The target is an AlpA family phage regulatory protein from Pseudomonadota.

Target sequence: MATQIPFHNLPDSALLREKEMIPLLPWSAPTLWRRVKTGSFPQPIRLEGRITCWRWGDVRQWLDAQAQKVAA

Starting antibody Fv, numbered sequentially along each chain: VH: EVQLVQSGAEVKKPGSSVKVSCKASGGIFSHYPLSWVRQAPGQGLEWMGGILLILGSLNYAQKFQGRVTITADESTSTAYMELSSLRSEDTAVYYCARMPGLFHPDGSWGQGTLVTVSS VL: NFMLTQPHSVSESPGKTVTISCTRSSGKISKKLVYWYQQRPGSAPTTVIYRTNERPSGVPDRFSGSIDSSSNSASLTISGLKTEDEADYYCQSDEWHFALYVFGGGTKLTVL

Here is the predicted structure of the unmutated complex.
Amino acid sequence: MATQIPFHNLPDSALLREKEMIPLLPWSAPTLWRRVKTGSFPQPIRLEGRITCWRWGDVRQWLDAQAQKVAA
Amino acid sequence: EVQLVQSGAEVKKPGSSVKVSCKASGGIFSHYPLSWVRQAPGQGLEWMGGILLILGSLNYAQKFQGRVTITADESTSTAYMELSSLRSEDTAVYYCARMPGLFHPDGSWGQGTLVTVSS
Amino acid sequence: NFMLTQPHSVSESPGKTVTISCTRSSGKISKKLVYWYQQRPGSAPTTVIYRTNERPSGVPDRFSGSIDSSSNSASLTISGLKTEDEADYYCQSDEWHFALYVFGGGTKLTVL
Repeated sequence: MATQIPFHNLPDSALLREKEMIPLLPWSAPTLWRRVKTGSFPQPIRLEGRITCWRWGDVRQWLDAQAQKVAA
Repeated sequence: EVQLVQSGAEVKKPGSSVKVSCKASGGIFSHYPLSWVRQAPGQGLEWMGGILLILGSLNYAQKFQGRVTITADESTSTAYMELSSLRSEDTAVYYCARMPGLFHPDGSWGQGTLVTVSS
Repeated sequence: NFMLTQPHSVSESPGKTVTISCTRSSGKISKKLVYWYQQRPGSAPTTVIYRTNERPSGVPDRFSGSIDSSSNSASLTISGLKTEDEADYYCQSDEWHFALYVFGGGTKLTVL
């Protein structure tokens, strides 16, 4: 696979599906959904009522918050 | 657990290009970020850019924007860094590295590739 | 868009404690994670501190990391210095997750 990767920084408006997010998190899919349900991970958005995704900006802010908690 | 093996040393003339390869084993290649870092003789570490395939993320340090191209071949688990318009100041050891992250304590560095730019 | 500044060199006697500073030029260091690398001559760097104050498996507990918010700096502290600790040390932080990484200029530690 030599296909070029999109431009340098992923924009905050980029949309990620579960399969793209799970490798960035320390959880399995069931744990991801439990944290969404409890509000301890950002809520997804629904495109056309069927496609579940997350805004990268929301995920990034959550990651920043986790990093700040570890640093404190 | 991630091991990175780089291509061998190269001697290049000014104005030419060099392409260094980095073959990864361990882990899932598309799931971890891979950086290129160089070190000129007697100097410090300098981040050049990085790639994370699962997110489609490709970033270059501003200093190298326009001269560096980072690519990857998922089928062979190999990343590449190409630096064009070489100058004598580009003489350095070039490393590929998996940097540690928020959820991953382990970092792995390739053995380094010496690129010498001389006339 | 920030720099990490380290002293060029530090030295200390075996058995003593040394602290290497890493000062961030803009933005709060306390809101980011800092990583520390050891590099011996002729070798690739290895991680000695990740996530500001945690040690990878195999790193002796005499290595520790900390943050000082008032000076906007991170520190690597090595107690019980051994001659094998003589190396170059680099701090590193990122601006964006998985994206922009910045290294400090490096510190040569001499153990006399």

All structures and effects on binding described here are computed predictions, not laboratory measurements.

## Round 1: H:L55 and H:L58

What happens if the heavy chain (H:) takes L to E at position 55 and L to P at position 58? Predicted binding is reduced, so the starting design remains the baseline, the best so far. There, H:L55 rests against target L24, while H:L58 grazes target I5, P6 and F7. The variant cannot be placed reliably. A charge beside leucine or a proline-constrained backbone could be responsible.

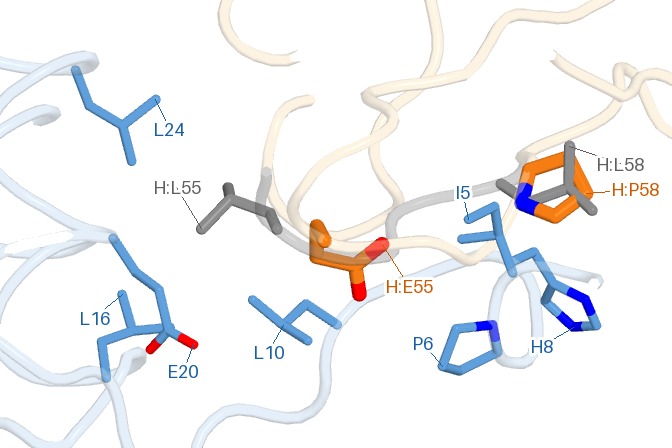
L to E at H:55 and L to P at H:58, overlaid on the baseline pose near target P6 and L24, with old side chains gray, new ones orange and target residues blue. Dashes in these pictures mark polar contacts in a single prediction; some don't hold up in repeat predictions, and the text doesn't count them.

## Round 2: H:L102

How does L to D at position H:102 fare? It is predicted to bind far worse. The leucine lies against target Q66, whereas the aspartate variant has no dependable pose. A short, charged side chain probably cannot replace that nonpolar surface.

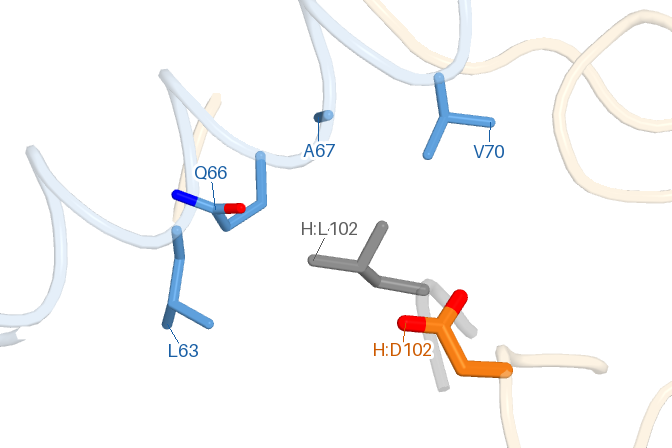
L to D at H:102, overlaid on the baseline pose beside target L63, Q66 and A67.

## Round 3: H:L55 and L:H97

What if L to V at position H:55 accompanies a light chain (L:) edit, H to R at position L:97? The pair brings a large predicted loss. In the baseline, H:L55 meets target L24, and L:H97 touches target L63 and hydrogen bonds to D64, including its backbone. The new contacts are uncertain. Valine may lack reach, or arginine may be too long.

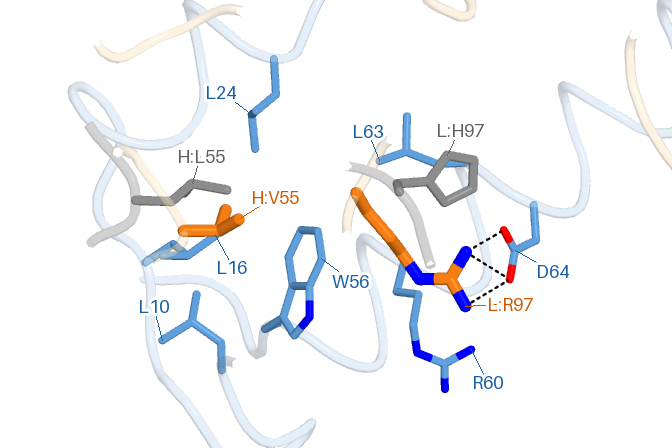
L to V at H:55 and H to R at L:97, with target L24, L63 and D64.

## Round 4: L:R51

What does R to I at position L:51 do? Predicted binding falls sharply. Arginine leans on target V70, and no trustworthy pose emerges with isoleucine. Although isoleucine is nonpolar like valine, its short, branched shape may not reach as arginine does.

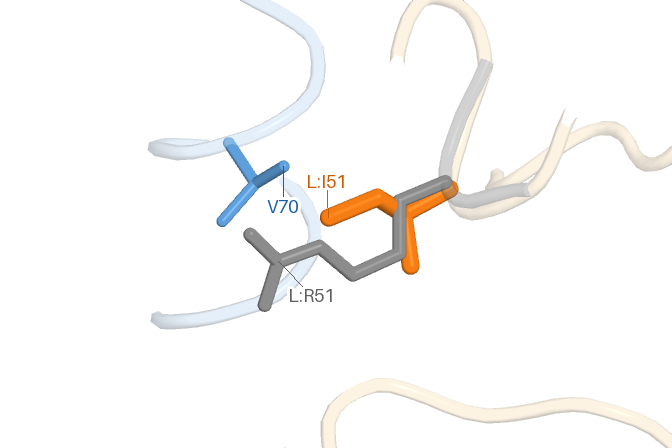
R to I at L:51, overlaid on the baseline pose next to target V70.

## Round 5: L:K31

And K to N at position L:31? This is predicted to be very damaging. The lysine only brushes target Q68, and the variant's placement is uncertain. So faint a contact does not explain the loss.

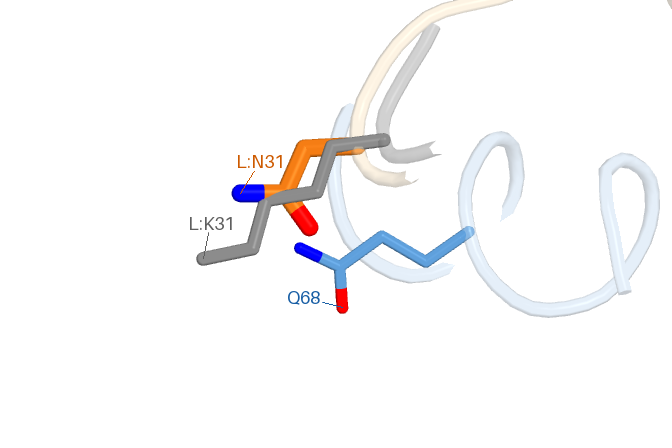
K to N at L:31, beside target Q68.

## Round 6: H:L102 again

How does the design respond to L to P at position H:102? It is predicted to bind much more weakly. Leucine's contact with target Q66 gives way to an unresolved interface. Proline may distort the loop, and like aspartate it lacks leucine's reach.

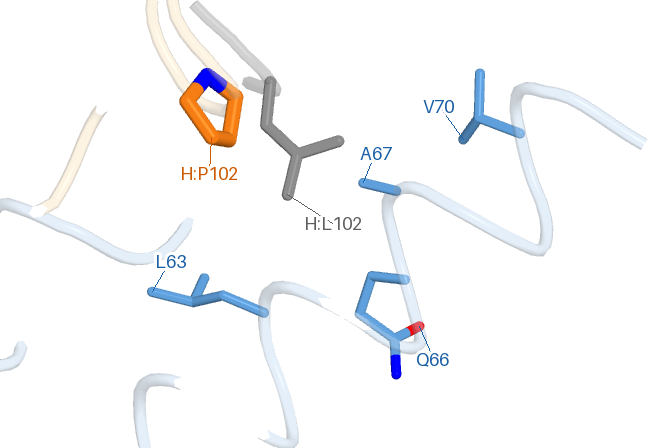
L to P at H:102, overlaid on the baseline pose near target L63, Q66 and A67.

## Round 7: H:F103

What does an added hydroxyl do, with F to Y at position H:103? Predicted binding is greatly reduced. Phenylalanine nestles among target L24, L25, P26, W62 and L63, while the tyrosine variant finds no reliable placement. This nonpolar pocket probably offers the hydroxyl neither room nor a partner.

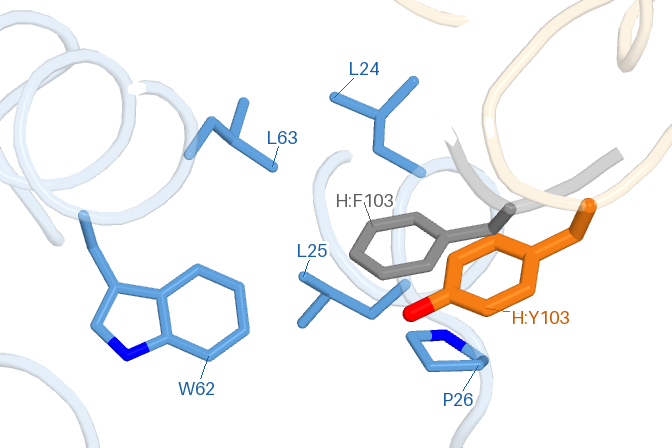
F to Y at H:103, overlaid on the baseline pose among target L24, L25, P26, W62 and L63.

## Round 8: L:N53

What follows from N to K at position L:53? Predicted binding is improved, and this design becomes the baseline. Asparagine has no lasting target contact, but lysine hydrogen bonds to the backbone of target A72, probably thanks to its length. Elsewhere, L:F98 gains contact with target L63.

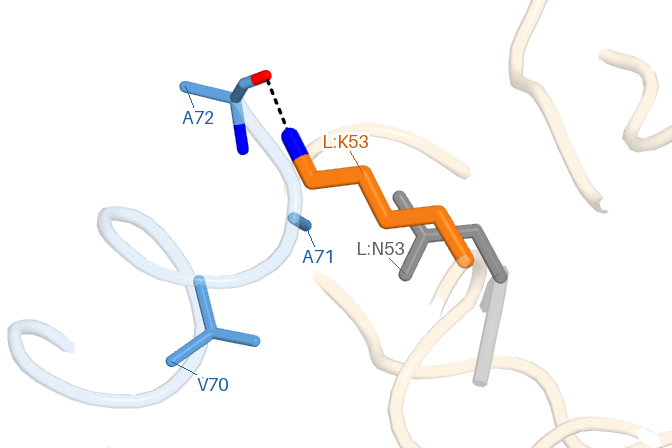
N to K at L:53, with target V70, A71 and A72.

## Round 9: H:I54 and L:H97

What about I to D at position H:54 with H to M at position L:97? The result is a large predicted loss. H:I54 skims target K19, E20 and P23, and L:H97 meets target L63 and hydrogen bonds to D64. The variant's pose is unresolved. Aspartate may repel target E20, and methionine lacks histidine's polar ring, but their effects cannot be separated.

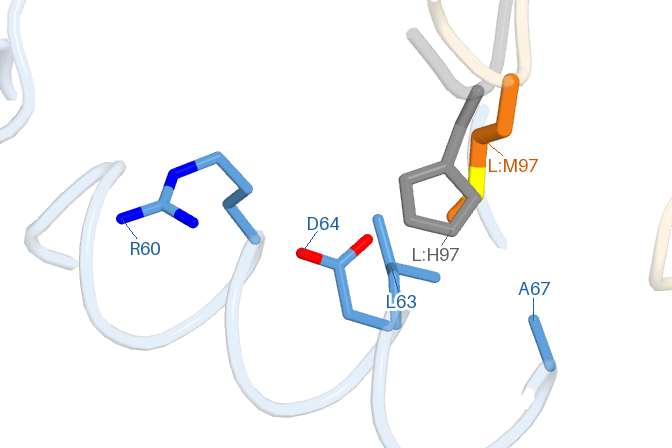
H to M at L:97, near target L63 and D64.

## Round 10: H:G101 and L:W96

Where do G to I at position H:101 and W to L at position L:96 lead? The design is predicted to bind better, and both edits join the baseline. Isoleucine reaches target L24, where glycine makes no steady contact. The smaller L:L96 keeps tryptophan's contact with target W56 but gives up R60.

Nearby, H:F103 gains target Q66, and H:H104 hydrogen bonds to the backbone of target P23 and L25. Meanwhile L:H97 loses its bond to the target D64 backbone, and L:F98 leaves target L24 and L63. A better seated CDR-H3 may outweigh these losses, though neither edit can take the credit alone.

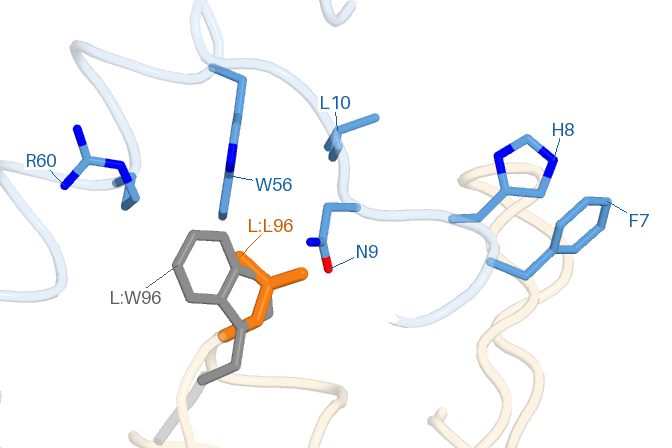
W to L at L:96, near target W56 and R60.

## Round 11: L:L100

Does L to H at position L:100 matter? Predicted binding is essentially unchanged, and the baseline stays. Histidine drops leucine's contact with target P6, H:I54 leaves target P23, and L:F98 regains target L24. The P6 contact therefore seems dispensable.

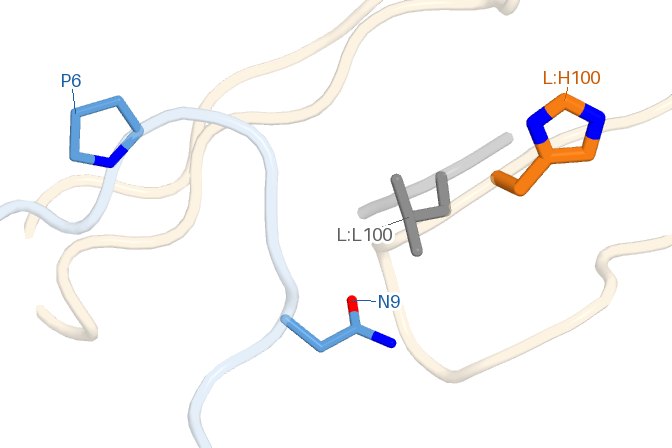
L to H at L:100, with target P6 and N9.

## Round 12: H:H104 and L:K31

How about H to R at position H:104 with K to S at position L:31? The pair is predicted to be tolerated, without a gain, and is not kept. Arginine retains the hydrogen bond to the target backbone at L25 but not at P23. Serine settles against target Q68, which lysine only brushes. L:H97 trades packing against target D64 for R60, L:F98 gains target L24, and H:I54 loses target P23. These shifts may roughly cancel.

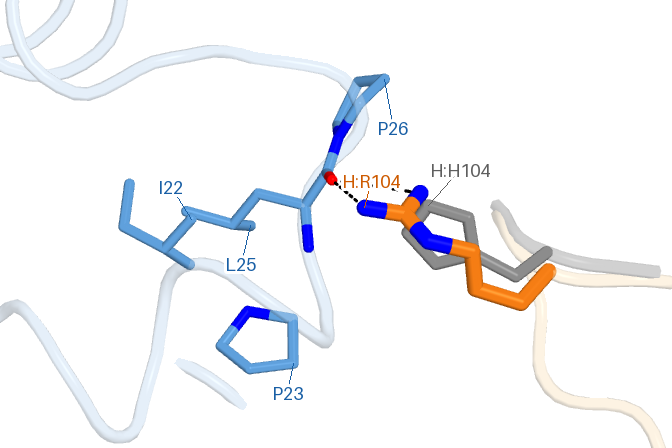
H to R at H:104, beside target P23 and L25.

## Round 13: H:I54 and H:F103

What comes of I to K at position H:54 and F to W at position H:103? The variant is predicted to bind far worse. Lysine keeps target P23 but loses E20, and tryptophan gains target L24 but loses W62 and Q66. The whole pose shifts, drawing H:L55 and H:S57 onto target F7 and parting H:H31 from target P23 and H:I101 from target L24. As with tyrosine, the larger ring may fit poorly, although lysine could share the blame.

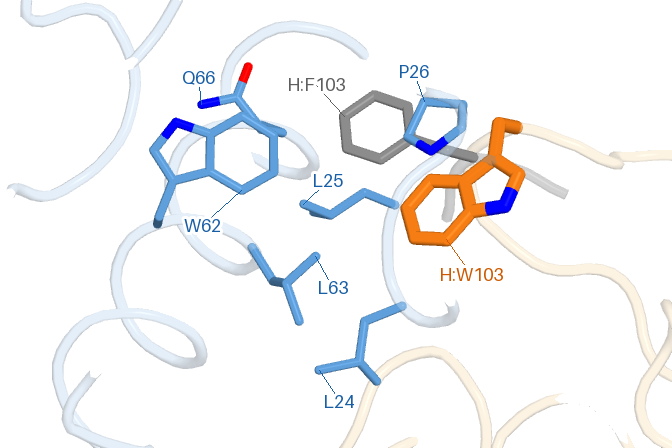
F to W at H:103, among target L24, L25, P26, W62, L63 and Q66.

## Round 14: H:L52

What is the effect of L to F at position H:52? The design is predicted to bind more tightly and becomes the baseline. Leucine hardly reaches target L24, whereas phenylalanine sits against it. The ring plausibly fills a gap over this nonpolar side chain.

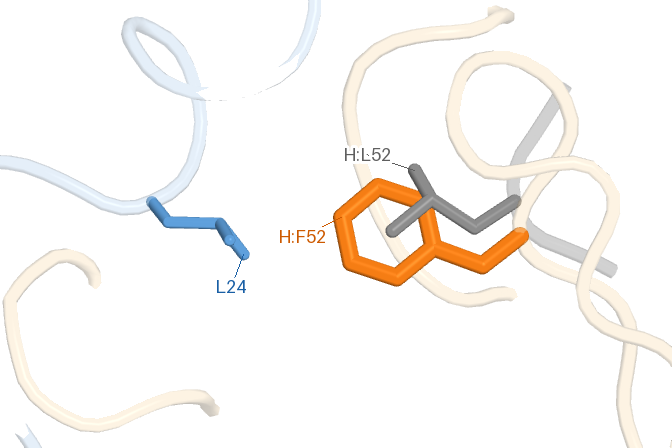
L to F at H:52, next to target L24.

## Round 15: L:T52

How does T to N at position L:52 compare? Predicted binding is about level, so the baseline stands. Both residues merely graze target A71, which suggests that little depends on the choice between them.

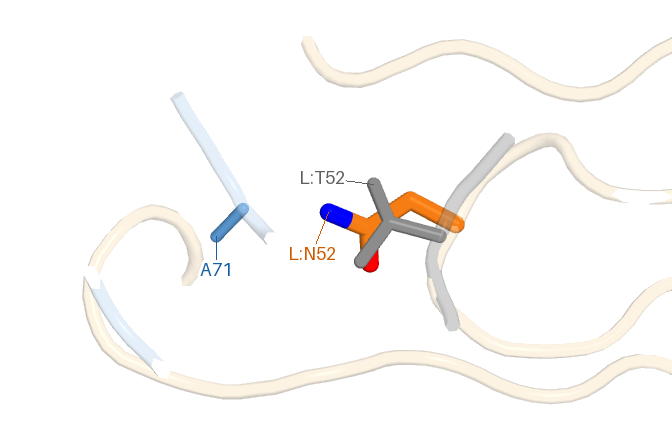
T to N at L:52, beside target A71.

## Round 16: L:S30

What does S to N at position L:30 bring? It yields no clear predicted gain or loss and is not carried forward. Like serine, asparagine only skims target Q68 and A71, probably at the rim of the interface.

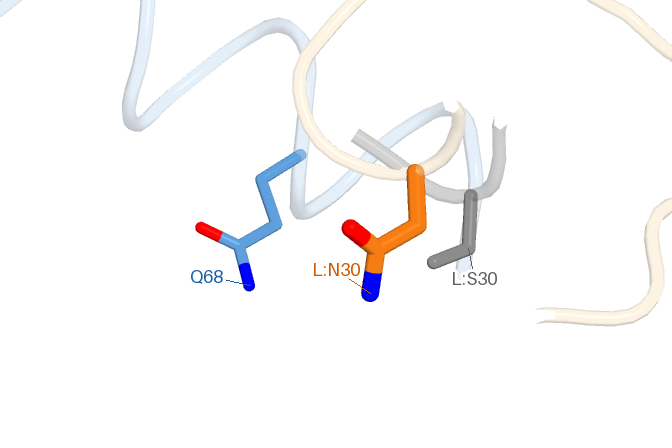
S to N at L:30, near target Q68.

## Round 17: L:S30 again

And a nonpolar choice, S to L at position L:30? This too is predicted to be tolerated, leaving the baseline in place. Leucine adds target A72 to the faint contacts with Q68 and A71. L:H97 loses its contact with target L63 and its hydrogen bond to D64, so that bond may not be essential in this design.

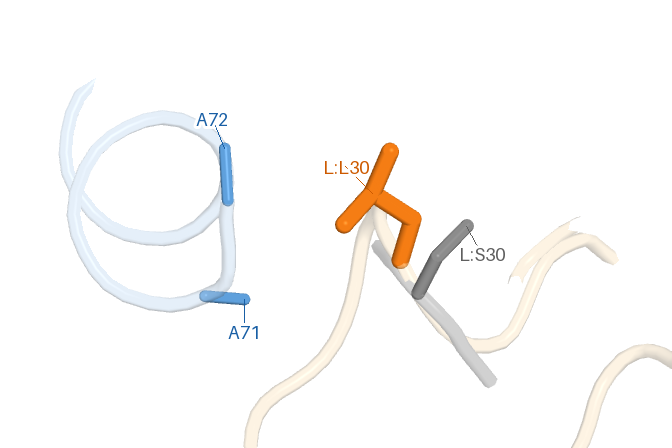
S to L at L:30, with target A71 and A72.

## Round 18: H:L55 alone

What happens with L to R at position H:55? Predicted binding drops steeply. Leucine fits against target L10, E20 and L24, while arginine makes only glancing contact with these and L16. H:I54 also loses target E20, and L:F98 loses target W56. Despite the nearby glutamate, this patch appears to favor leucine's nonpolar shape over a charge.

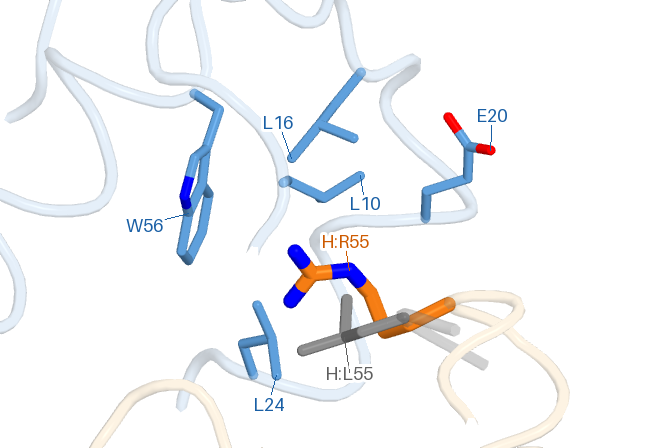
L to R at H:55, near target L10, L16, E20 and L24.

## What the target wants

The best design comes from round 14 and is predicted to bind far better than the start. It carries N to K at position L:53, G to I at position H:101, W to L at position L:96 and L to F at position H:52.

Final design: VH: EVQLVQSGAEVKKPGSSVKVSCKASGGIFSHYPLSWVRQAPGQGLEWMGGIFLILGSLNYAQKFQGRVTITADESTSTAYMELSSLRSEDTAVYYCARMPILFHPDGSWGQGTLVTVSS VL: NFMLTQPHSVSESPGKTVTISCTRSSGKISKKLVYWYQQRPGSAPTTVIYRTKERPSGVPDRFSGSIDSSSNSASLTISGLKTEDEADYYCQSDELHFALYVFGGGTKLTVL

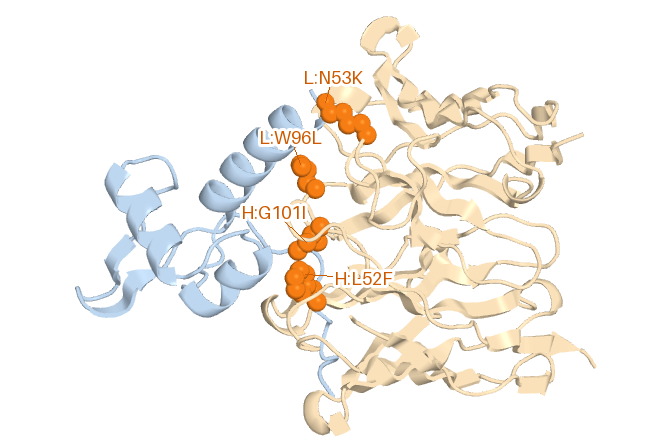
The final complex, with the target pale blue, the binder pale orange and side chains that differ from the start as orange spheres.

The predictions favor nonpolar cover for target L24 from H:F52, H:L55 and H:I101, the last tested only together with L:L96. They favor phenylalanine at H:103, among target L25, P26, W62 and L63, and leucine at H:102, against target L63, Q66 and A67. Near the target's C-terminus, they favor long, basic side chains, with L:R51 against V70 and L:K53 bonding to the A72 backbone. H:H104 and L:H97 add hydrogen bonds to the target's P23 and L25 backbone and to its D64, respectively.

The predictions argue against arginine at H:55, aspartate or proline at H:102, tyrosine at H:103, isoleucine at L:51 and asparagine at L:31. Tryptophan at H:103, charges at H:54 and replacements for L:H97 also look risky, though they appear only in paired edits. Positions L:30, L:52 and L:100 accept the edits tried with little change in predicted binding.